# Side-chain swaps in an antibody Fv against a PqqD family protein

The target is a PqqD family protein from Priestia: MTSYIQKGGYEVMEVDSEWVVLNPQAYTVTTLNEVGGYCWKVIENKKTLAEIIKAVAAYYNTEAELIKGDIQHFLNKLIDCGLVEQYAS

The starting Fv, with VH and VL each numbered sequentially: VH: EVQLVESGAEVKKPGSSVKVSCKASGDTFSMSPYSWVRQAPGQGLEWMGGILILFDMINYAQKFQGRVTITADESTSTAYMELSSLRSEDTAVYYCARDTPTDSDDSDLRYAMGVWGQGTTVTVSS VL: QSALTQPASVSGSLGQSVTISCTGSSSDVGRLKYVSWYQQHPGKAPNLMIYDTNRASGVSNRFSGSKSGNTASLTISGLQAEDEADYYCSSPGGYDWDVFGGGTKLTVL

Structure prediction before any mutation:
């Protein structure tokens, strides 16, 4: 069972319903819209993929199976740019 | 399947900007990440940045931060890359590419740029 | 000074096998993660061949990918004339979603 959590040490700000996540180590910036910002907030604490999908599906009143691929892409891109940690359990 | 068609070749002067478009066919435009990759004559591939459209999540390569802007228009299924303050060293072929998870298996997602546009040649000369 | 190191060129004769290597940097951030391989013929867009250790759809079983520690390998068996191309590895960069190796020119003799 794989879990996900935000890495610490980033600066986060919200501007006009958009989110900006600054990595001060690499001086890189990742921007997110309102949907992305919500997903980012969900993983402030360690969550499994199933927990993340459930939270997002409930928030947007949609079916979990319809968003699973989208959530997986989102998490993988955050891992790829070093903003999210992945844990096996 | 999905095809990516890019805008035509451009000739630009130093100091100007160029905006390249990438139109996706099919109904899956917002579901996958899109990347912009360039290749100068005789050189290798260079990743410039990418967007995951549903989340408007944008990541710019550190080298291009501040000069590149990536956007998308869902109503036309078109991604855009704009490069500003052009120099002769920006002469290159600019590709758009779409990430593909797995072709036939959804048990373990792997990502790679599985679909590519034909490339847009941008020439920067004075 | 690509983040991923590839040999500049390799060669092999028709029918033989060749292996192209791809090595991440020694830093924790720059070590190899998922590795993909792309083939590019002159004047054409790159074409995905391998993602992780799996062949992309429609790719001949003559192409295989492997990874051990911080080094990935693309092996091409039964070399054919059309295999002559440039080959690029890629992996998440740690800060950038993707980084490419410098590329390897394969010459088929």
């Amino acid at each position: 069972m794989t879990s996900y959590i935000q890495k610490g040490g980033y600066e986060v700000m919200e501007v006009d319903s958009e989110w900006v996540v600054l990595n001060p180590q690499a001086y890189t910036v990742t921007t997110l819209n309102e949907v992305g910002g919500y997903c980012w907030k969900v993983i402030e604490n360690k969550k499994t993929l199933a927990e993340i999908i459930k939270a997002v599906a409930a928030y947007y009143n949609t079916e979990a199976e319809l968003i699973k691929g989208d959530i997986q892409h989102f998490l993988n891109k955050l891992i790829d740019c070093g903003l999210v940690e992945q844990y096996a359990s | 399947e999905v095809q990516l068609v890019e805008s035509g070749a451009e000739v630009k002067k130093p100091g100007s900007s160029v905006k390249v478009s990438c139109k996706a066919s099919g109904d899956t435009f917002s579901m996958s990440p899109y990347s912009w990759v360039r290749q100068a004559p005789g050189q290798g591939l260079e990743w410039m940045g990418g967007i995951l459209i549903l989340f408007d999540m944008i990541n710019y390569a550190q080298k291009f931060q501040g000069r590149v802007t990536i956007t998308a228009d869902e109503s036309t299924s078109t991604a855009y890359m704009e490069l500003s303050s052009l120099r002769s060293e920006d002469t290159a072929v600019y590709y758009c590419a779409r990430d593909t998870p797995t072709d036939s298996d959804d048990s373990d997602l792997r990502y790679a740029m599985g679909v590519w546009g034909q490339g847009t040649t941008v020439t920067v000369s004075s | 000074q690509s983040a991923l190191t590839q040999p500049a060129s390799v060669s092999g004769s028709l029918g033989q096998s060749v292996t192209i290597s791809c090595t991440g940097s020694s830093s924790d951030v720059g070590r190899l993660k998922y590795v993909s391989w792309y083939q590019q013929h002159p004047g054409k867009a790159p074409n995905l061949m391998i993602y992780d250790t799996n062949r992309a759809s429609g790719v001949s079983n003559r192409f295989s990918g492997s990874k051990s520690g911080n080094t990935a390998s693309l092996t091409i068996s039964g070399l054919q004339a059309e295999d002559e191309a440039d080959y690029y590895c890629s992996s998440p960069g740690g800060y950038d979603w993707d980084v490419f190796g410098g590329g390897t020119k394969l010459t088929v003799l």

Every structure and effect described here is predicted, and none comes from a measurement.

## VH Asp56→Gly and VL Trp97→Phe

This mutant is a poorer predicted binder than the starting design. In CDR-L3, Phe97 still rests against target Lys77 and Cys81, but it lacks the indole NH and loses both the hydrogen bond to the Lys77 backbone and the contact with Asp80. In CDR-H2, Gly56 removes a negative charge near target Glu18 but only grazes Asn33. Either swap could be responsible, and neither is kept.

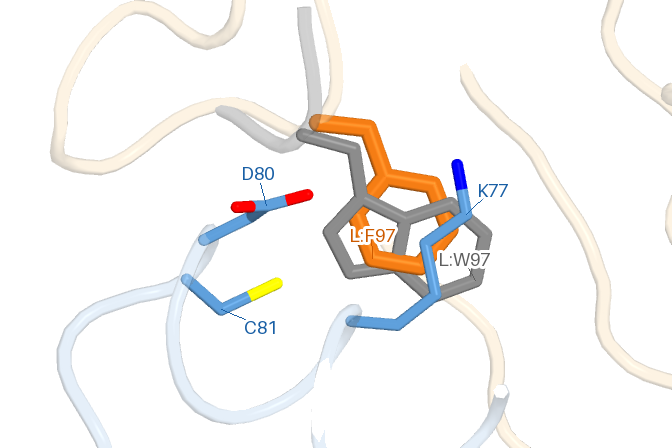
VL Trp97→Phe beside target Lys77, Asp80 and Cys81, with the old side chain gray, the new one orange and target residues blue. Throughout, dashed lines are the polar contacts of just the one model drawn; the text goes by what most predictions agree on, which may be fewer bonds.

## VH Met31→Arg and VL Lys33→Arg

Together these swaps are expected to enhance affinity. VH Met31, in CDR-H1, offers only a backbone hydrogen bond to target His73. Arginine forms a salt bridge with target Asp70 and a hydrogen bond to the Leu66 backbone, a good use of its long, positively charged side chain. VL Arg33 brushes target Ile79 and Asp80, where lysine has no steady contact. Both swaps are carried forward.

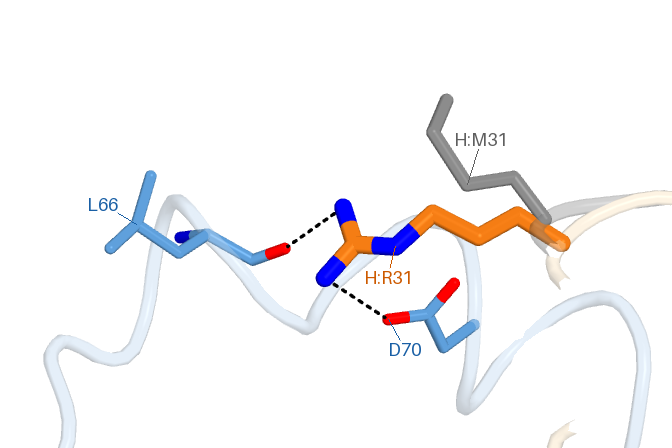
VH Met31→Arg with target Leu66 and Asp70.

## VH Leu54→Ser and VL Trp97→Val

The pair is predicted to be severely damaging. VH Ser54 trades a backbone hydrogen bond to target Asn33 for a bond to Asp70. VL Val97 gives up target Lys77 and Cys81 and meets Tyr27 instead, while VL Tyr95 leaves target Asn23 and Ala26. The binder seems to shift, perhaps because valine is too small to stand in for tryptophan. Both swaps are dropped.

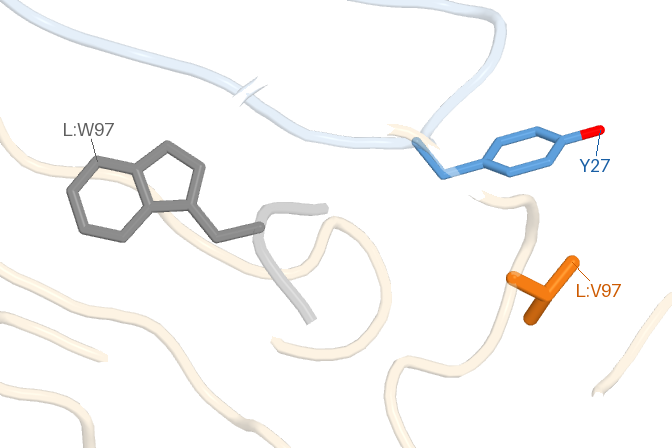
VL Trp97→Val near target Tyr27, with the old binder laid onto the new pose.

## VH Arg110→Phe and VL Tyr95→Ile

Predicted affinity hardly moves. VH position 110 has no steady contact with either side chain. VL Ile95 keeps target Ala26 but loses Asn23, while new hydrogen bonds, from VL Tyr34 to target Asn76 and VL Gly94 to target Asp80, may compensate. The best design so far is unchanged.

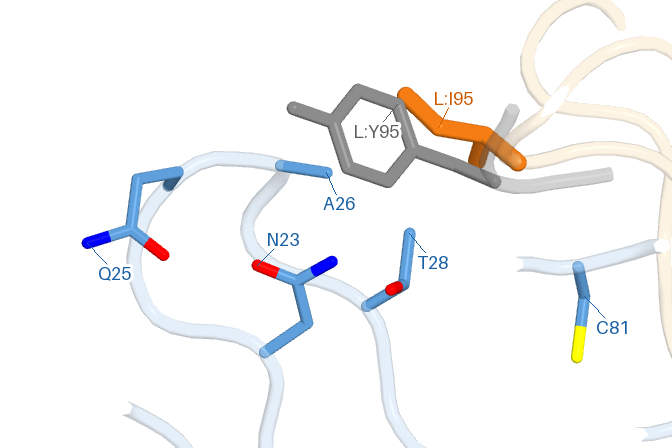
VL Tyr95→Ile with target Asn23, Ala26 and nearby residues.

## VH Arg31→Ser and VL Gly94→Ile

By the model, this mutant is far less likely to bind. VH Ser31, short and uncharged, loses the links to target Asp70 and Leu66. VL Ile94 loses glycine's main-chain hydrogen bond with target Gly82, possibly because a branched side chain restricts the loop. A new salt bridge from VH Asp106 to target Lys68 does not rescue the mutant, which is discarded.

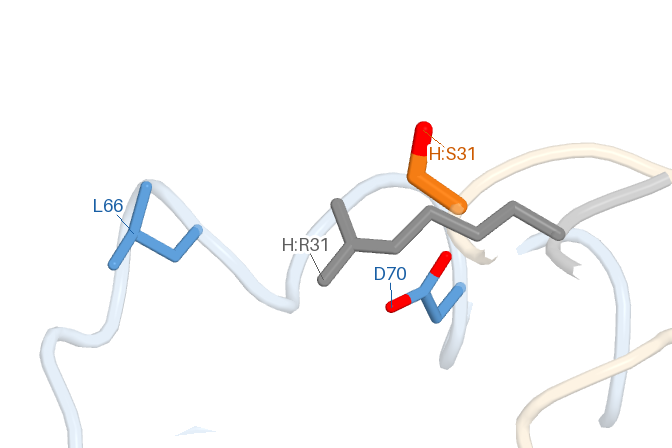
VH Arg31→Ser with target Leu66 and Asp70.

## VH Asp56→Ile and VL Gly94→Tyr

These swaps are expected to reduce affinity sharply and are not kept. VH Ile56 preserves the contact with target Asn33 and removes the like charge near Glu18, which looks harmless. VL Tyr94 loses the main-chain bond with target Gly82 and only skims the surface. Two bulky replacements for glycine now accompany large losses, suggesting that this position needs to stay small, although neither is tested alone.

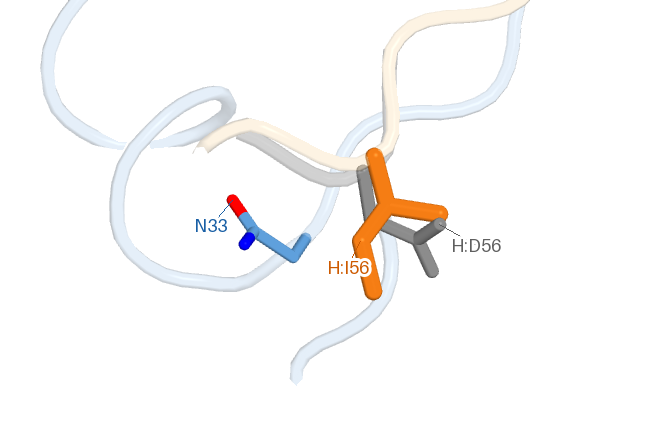
VH Asp56→Ile beside target Asn33.

## VH Ser107→Asp

This CDR-H3 swap is predicted to be tolerated, with no real gain, and is left out. Serine lightly touches target Gln72, whereas aspartate forms a salt bridge with target Lys68. An exposed ion pair may barely repay the cost of displacing water from its charges.

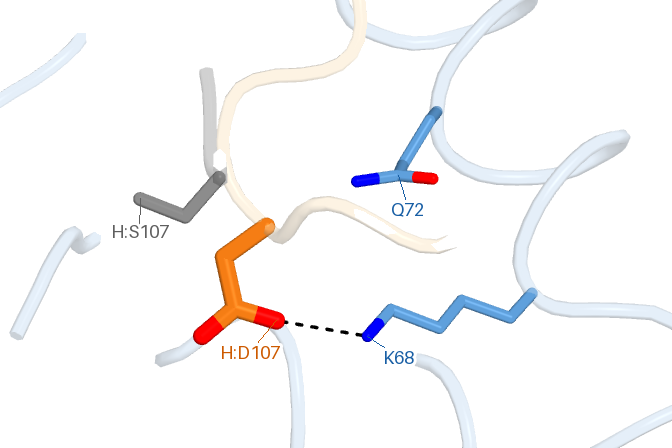
VH Ser107→Asp with target Lys68 and Gln72.

## VH Met57→Leu

In silico, this mutant outperforms the best design so far. Methionine at this CDR-H2 position spreads across target Thr30, Leu32, Phe74, Lys77 and Leu78, while leucine settles against just Leu32 and Leu78. The contacts alone do not explain the gain, though a less flexible hydrophobic side chain may cost less to hold in place. VH Leu57 is carried forward.

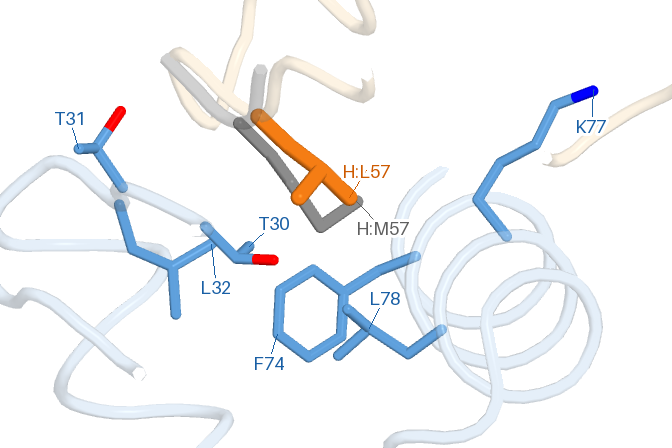
VH Met57→Leu among target Thr30, Leu32, Phe74, Lys77 and Leu78.

## VH Phe55→Asn

The result is a poorer predicted binder. VH Phe55 lies against target Val35, Gly36, Asp70 and Phe74, and its backbone bonds to that of Asn33. Asparagine retains a bond to Asn33 but, of the ring's partners, keeps only Phe74. A small polar amide probably covers this largely nonpolar patch poorly, and phenylalanine stays.

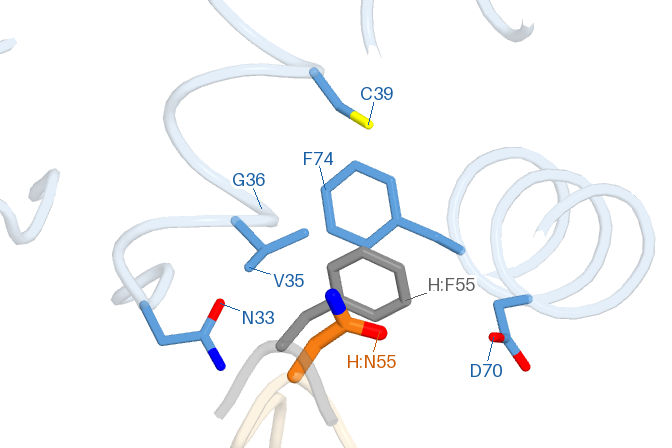
VH Phe55→Asn with target Asn33, Val35, Gly36, Asp70 and Phe74.

## VH Phe55→Tyr

Tyrosine is expected to leave affinity about where it is. It preserves the ring's contacts and adds a hydrogen bond to the backbone of target Asp70, although VH Arg31 stops packing against that residue. The aromatic ring seems to be what matters, with no net benefit from the hydroxyl. The swap is not adopted.

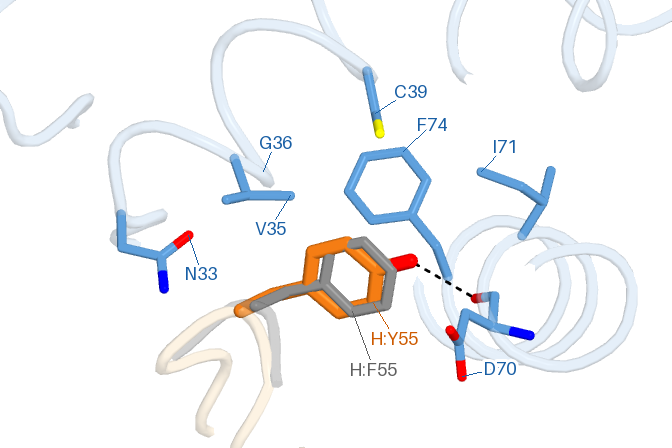
VH Phe55→Tyr with target Asn33, Val35, Gly36, Asp70 and Phe74.

## VH Leu109→Glu and VL Arg33→Lys

This mutant performs on a par with the best design so far in silico and does not replace it. VH Glu109 loses leucine's contact with target Gln72 but keeps the backbone bond to Asn76. VL Arg33, which in the current model lies against target Ile79 and pairs with Asp80, gives way to a lysine with no steady contact. These side-chain interactions appear dispensable, unless the swaps offset each other.

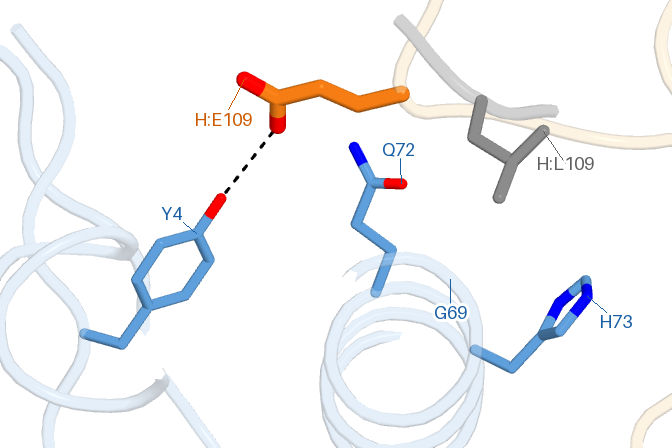
VH Leu109→Glu near target Gly69, Gln72 and His73.

## VH Leu57→Tyr and VL Tyr95→Ser

The model finds this combination less likely to bind. VH Tyr57 adds target Thr30, Phe74 and Lys77 to leucine's contacts, but touching more need not mean fitting better. VL Ser95 loses the ring's contact with target Ala26, and nearby VL Trp97 loses its hydrogen bond to target Lys77. Crowding in VH or a loosened CDR-L3 could be the cause, and both swaps are dropped.

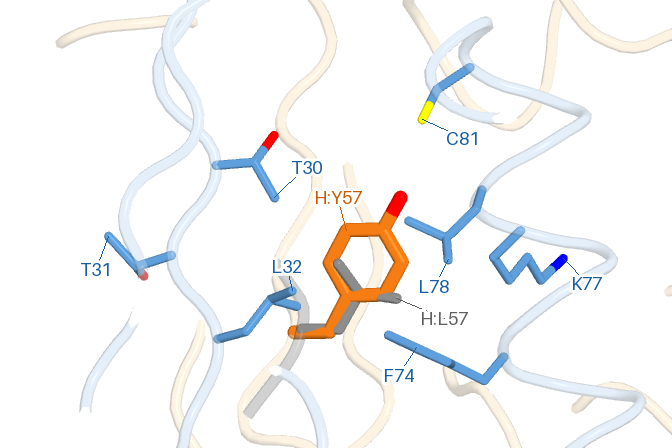
VH Leu57→Tyr among target Thr30, Leu32, Phe74, Lys77 and Leu78.

## VH Asp56→Gly and VH Tyr111→Gln

The pair is predicted to be advantageous. VH Gly56 removes the negative charge near target Glu18, and both its backbone and that of VH Ile58 now hydrogen-bond to target Thr31. In CDR-H3, Gln111 keeps tyrosine's contact with target His73 and adds a hydrogen bond to it. The same glycine swap appears in a poorer mutant alongside VL Phe97, so it cannot be credited alone. Both swaps are carried forward.

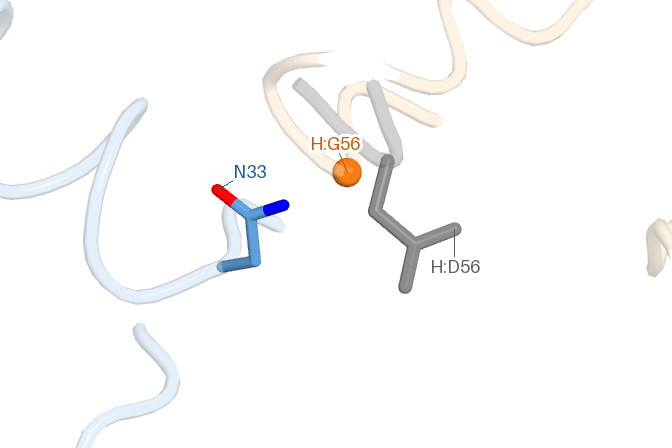
VH Asp56→Gly beside target Asn33.

## VH Leu54→Val and VH Phe55→Ile

This double swap underperforms in silico and is set aside. VH Val54 keeps leucine's contacts with target Asn33 and Asp70. VH Ile55 holds on to target Asn33, Gly36 and Phe74 but loses Val35, Cys39, Asp70 and Ile71. Read with the asparagine and tyrosine mutants, this suggests that position 55 needs the breadth of a ring as well as hydrophobicity.

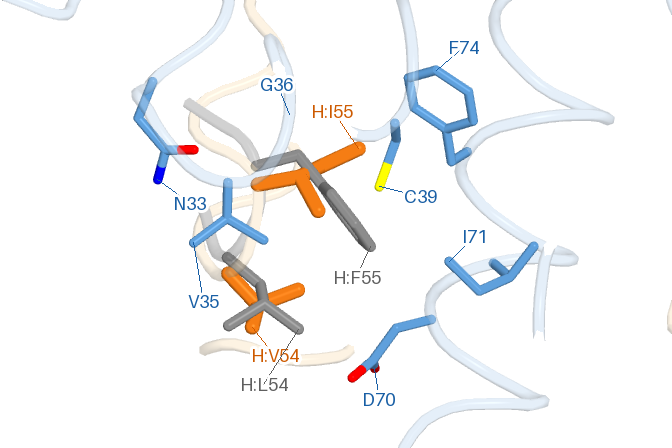
VH Leu54→Val and Phe55→Ile with target Asn33, Val35, Gly36, Cys39, Asp70, Ile71 and Phe74.

## VH Leu52→Lys and VL Asp96→Ala

Lower affinity is expected here, although the swapped positions keep their contacts. VH Lys52 sits against target His73 and Phe74 as leucine does, and VL position 96 stays at the fringe of target Asp80 and Cys81. Partly burying a charge may be costly, and VH Arg31 also loses a backbone bond to target His73, but the cause is uncertain. Neither swap is kept.

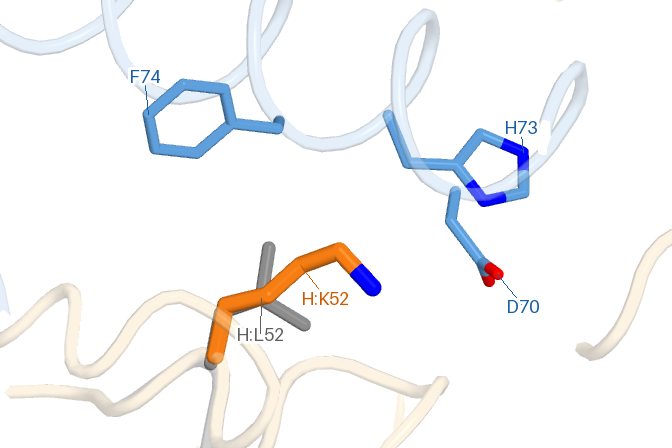
VH Leu52→Lys with target Asp70, His73 and Phe74.

## VH Pro33→Gly and VH Leu57→Met

By the model, this mutant is about as likely to bind as the best design so far, which stands. VH Gly33 gives up most of proline's contact with target His73 and Lys77, while VH Asp99 gains a hydrogen bond to His73. VH Met57 regains target Thr30 and Lys77. Leucine's earlier advantage is not apparent, so it may depend on context or be masked by the other swap.

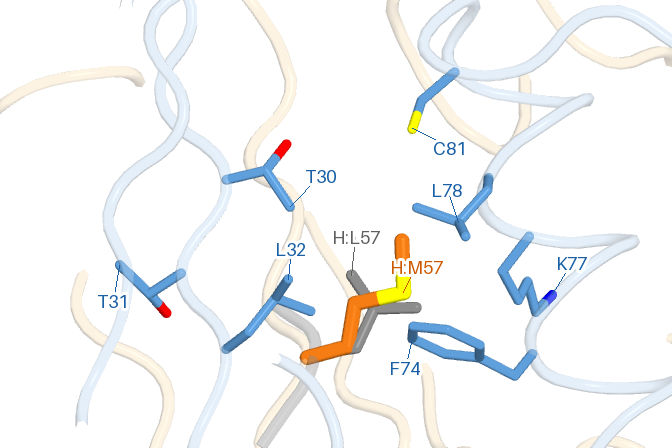
VH Leu57→Met among target Thr30, Leu32, Phe74, Lys77 and Leu78.

## VH Arg31→Leu and VL Trp97→Tyr

This mutant is a much poorer predicted binder and is rejected. Nonpolar VH Leu31 can form neither the salt bridge with target Asp70 nor the side-chain bond to Leu66. VL Tyr97, like phenylalanine, stays against target Lys77 and Cys81 but misses the hydrogen bond to the Lys77 backbone. Losing polar anchors on both chains may explain the size of the drop.

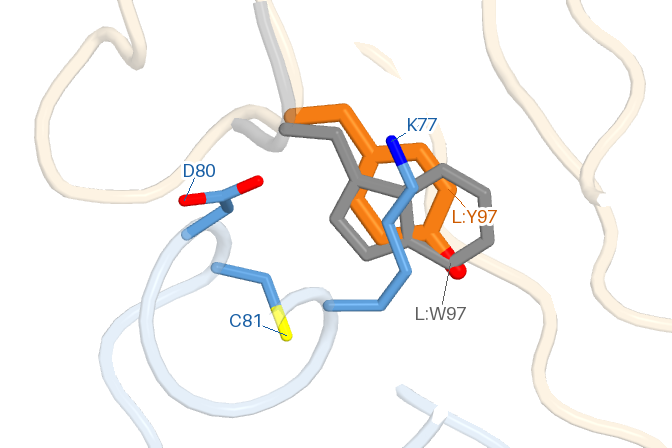
VL Trp97→Tyr beside target Lys77, Asp80 and Cys81.

## The resulting design and what the target favors

The best design overall carries VH Met31→Arg, Asp56→Gly, Met57→Leu and Tyr111→Gln, with VL Lys33→Arg. It far outperforms the starting design in silico, and its interface is modelled with confidence.

Its sequence is: VH: EVQLVESGAEVKKPGSSVKVSCKASGDTFSRSPYSWVRQAPGQGLEWMGGILILFGLINYAQKFQGRVTITADESTSTAYMELSSLRSEDTAVYYCARDTPTDSDDSDLRQAMGVWGQGTTVTVSS VL: QSALTQPASVSGSLGQSVTISCTGSSSDVGRLRYVSWYQQHPGKAPNLMIYDTNRASGVSNRFSGSKSGNTASLTISGLQAEDEADYYCSSPGGYDWDVFGGGTKLTVL

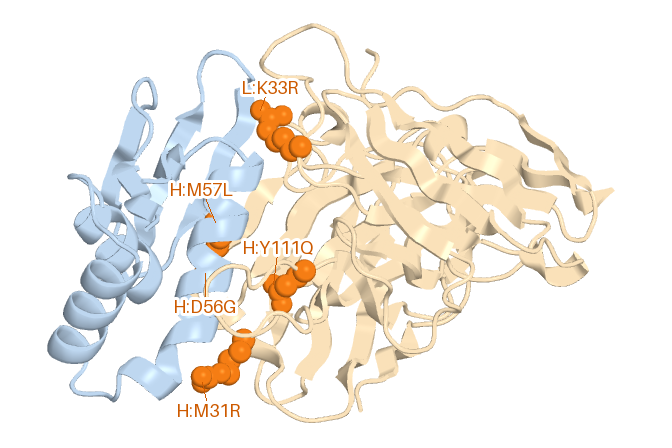
The final complex, with the target pale blue, the binder pale orange and side chains that differ from the start as orange spheres.

The predictions favor a hydrophobic CDR-H2 around target Phe74. VH position 55 does best with an aromatic ring, either phenylalanine or tyrosine. Leucine suits VH position 57, against target Leu32 and Leu78, and probably VH position 52 as well.

Around this core, the favored contacts are polar. VH Arg31 pairs with target Asp70, VH Gln111 bonds to target His73, and VH Gly56 offers its backbone to target Thr31 without placing an acid near Glu18. In VL, Trp97 packs against target Lys77 and bonds to its backbone, while Gly94 meets the main chain of target Gly82. These preferences come from paired swaps, so each is less certain individually.

The models argue against bulk at VL position 94, smaller replacements for VL Trp97, short or nonpolar residues at VH position 31, a charge at VH position 52 and loss of the ring at VH position 55. An extra salt bridge or hydrogen bond, as with VH Asp107 or Tyr55, does not by itself promise higher predicted affinity.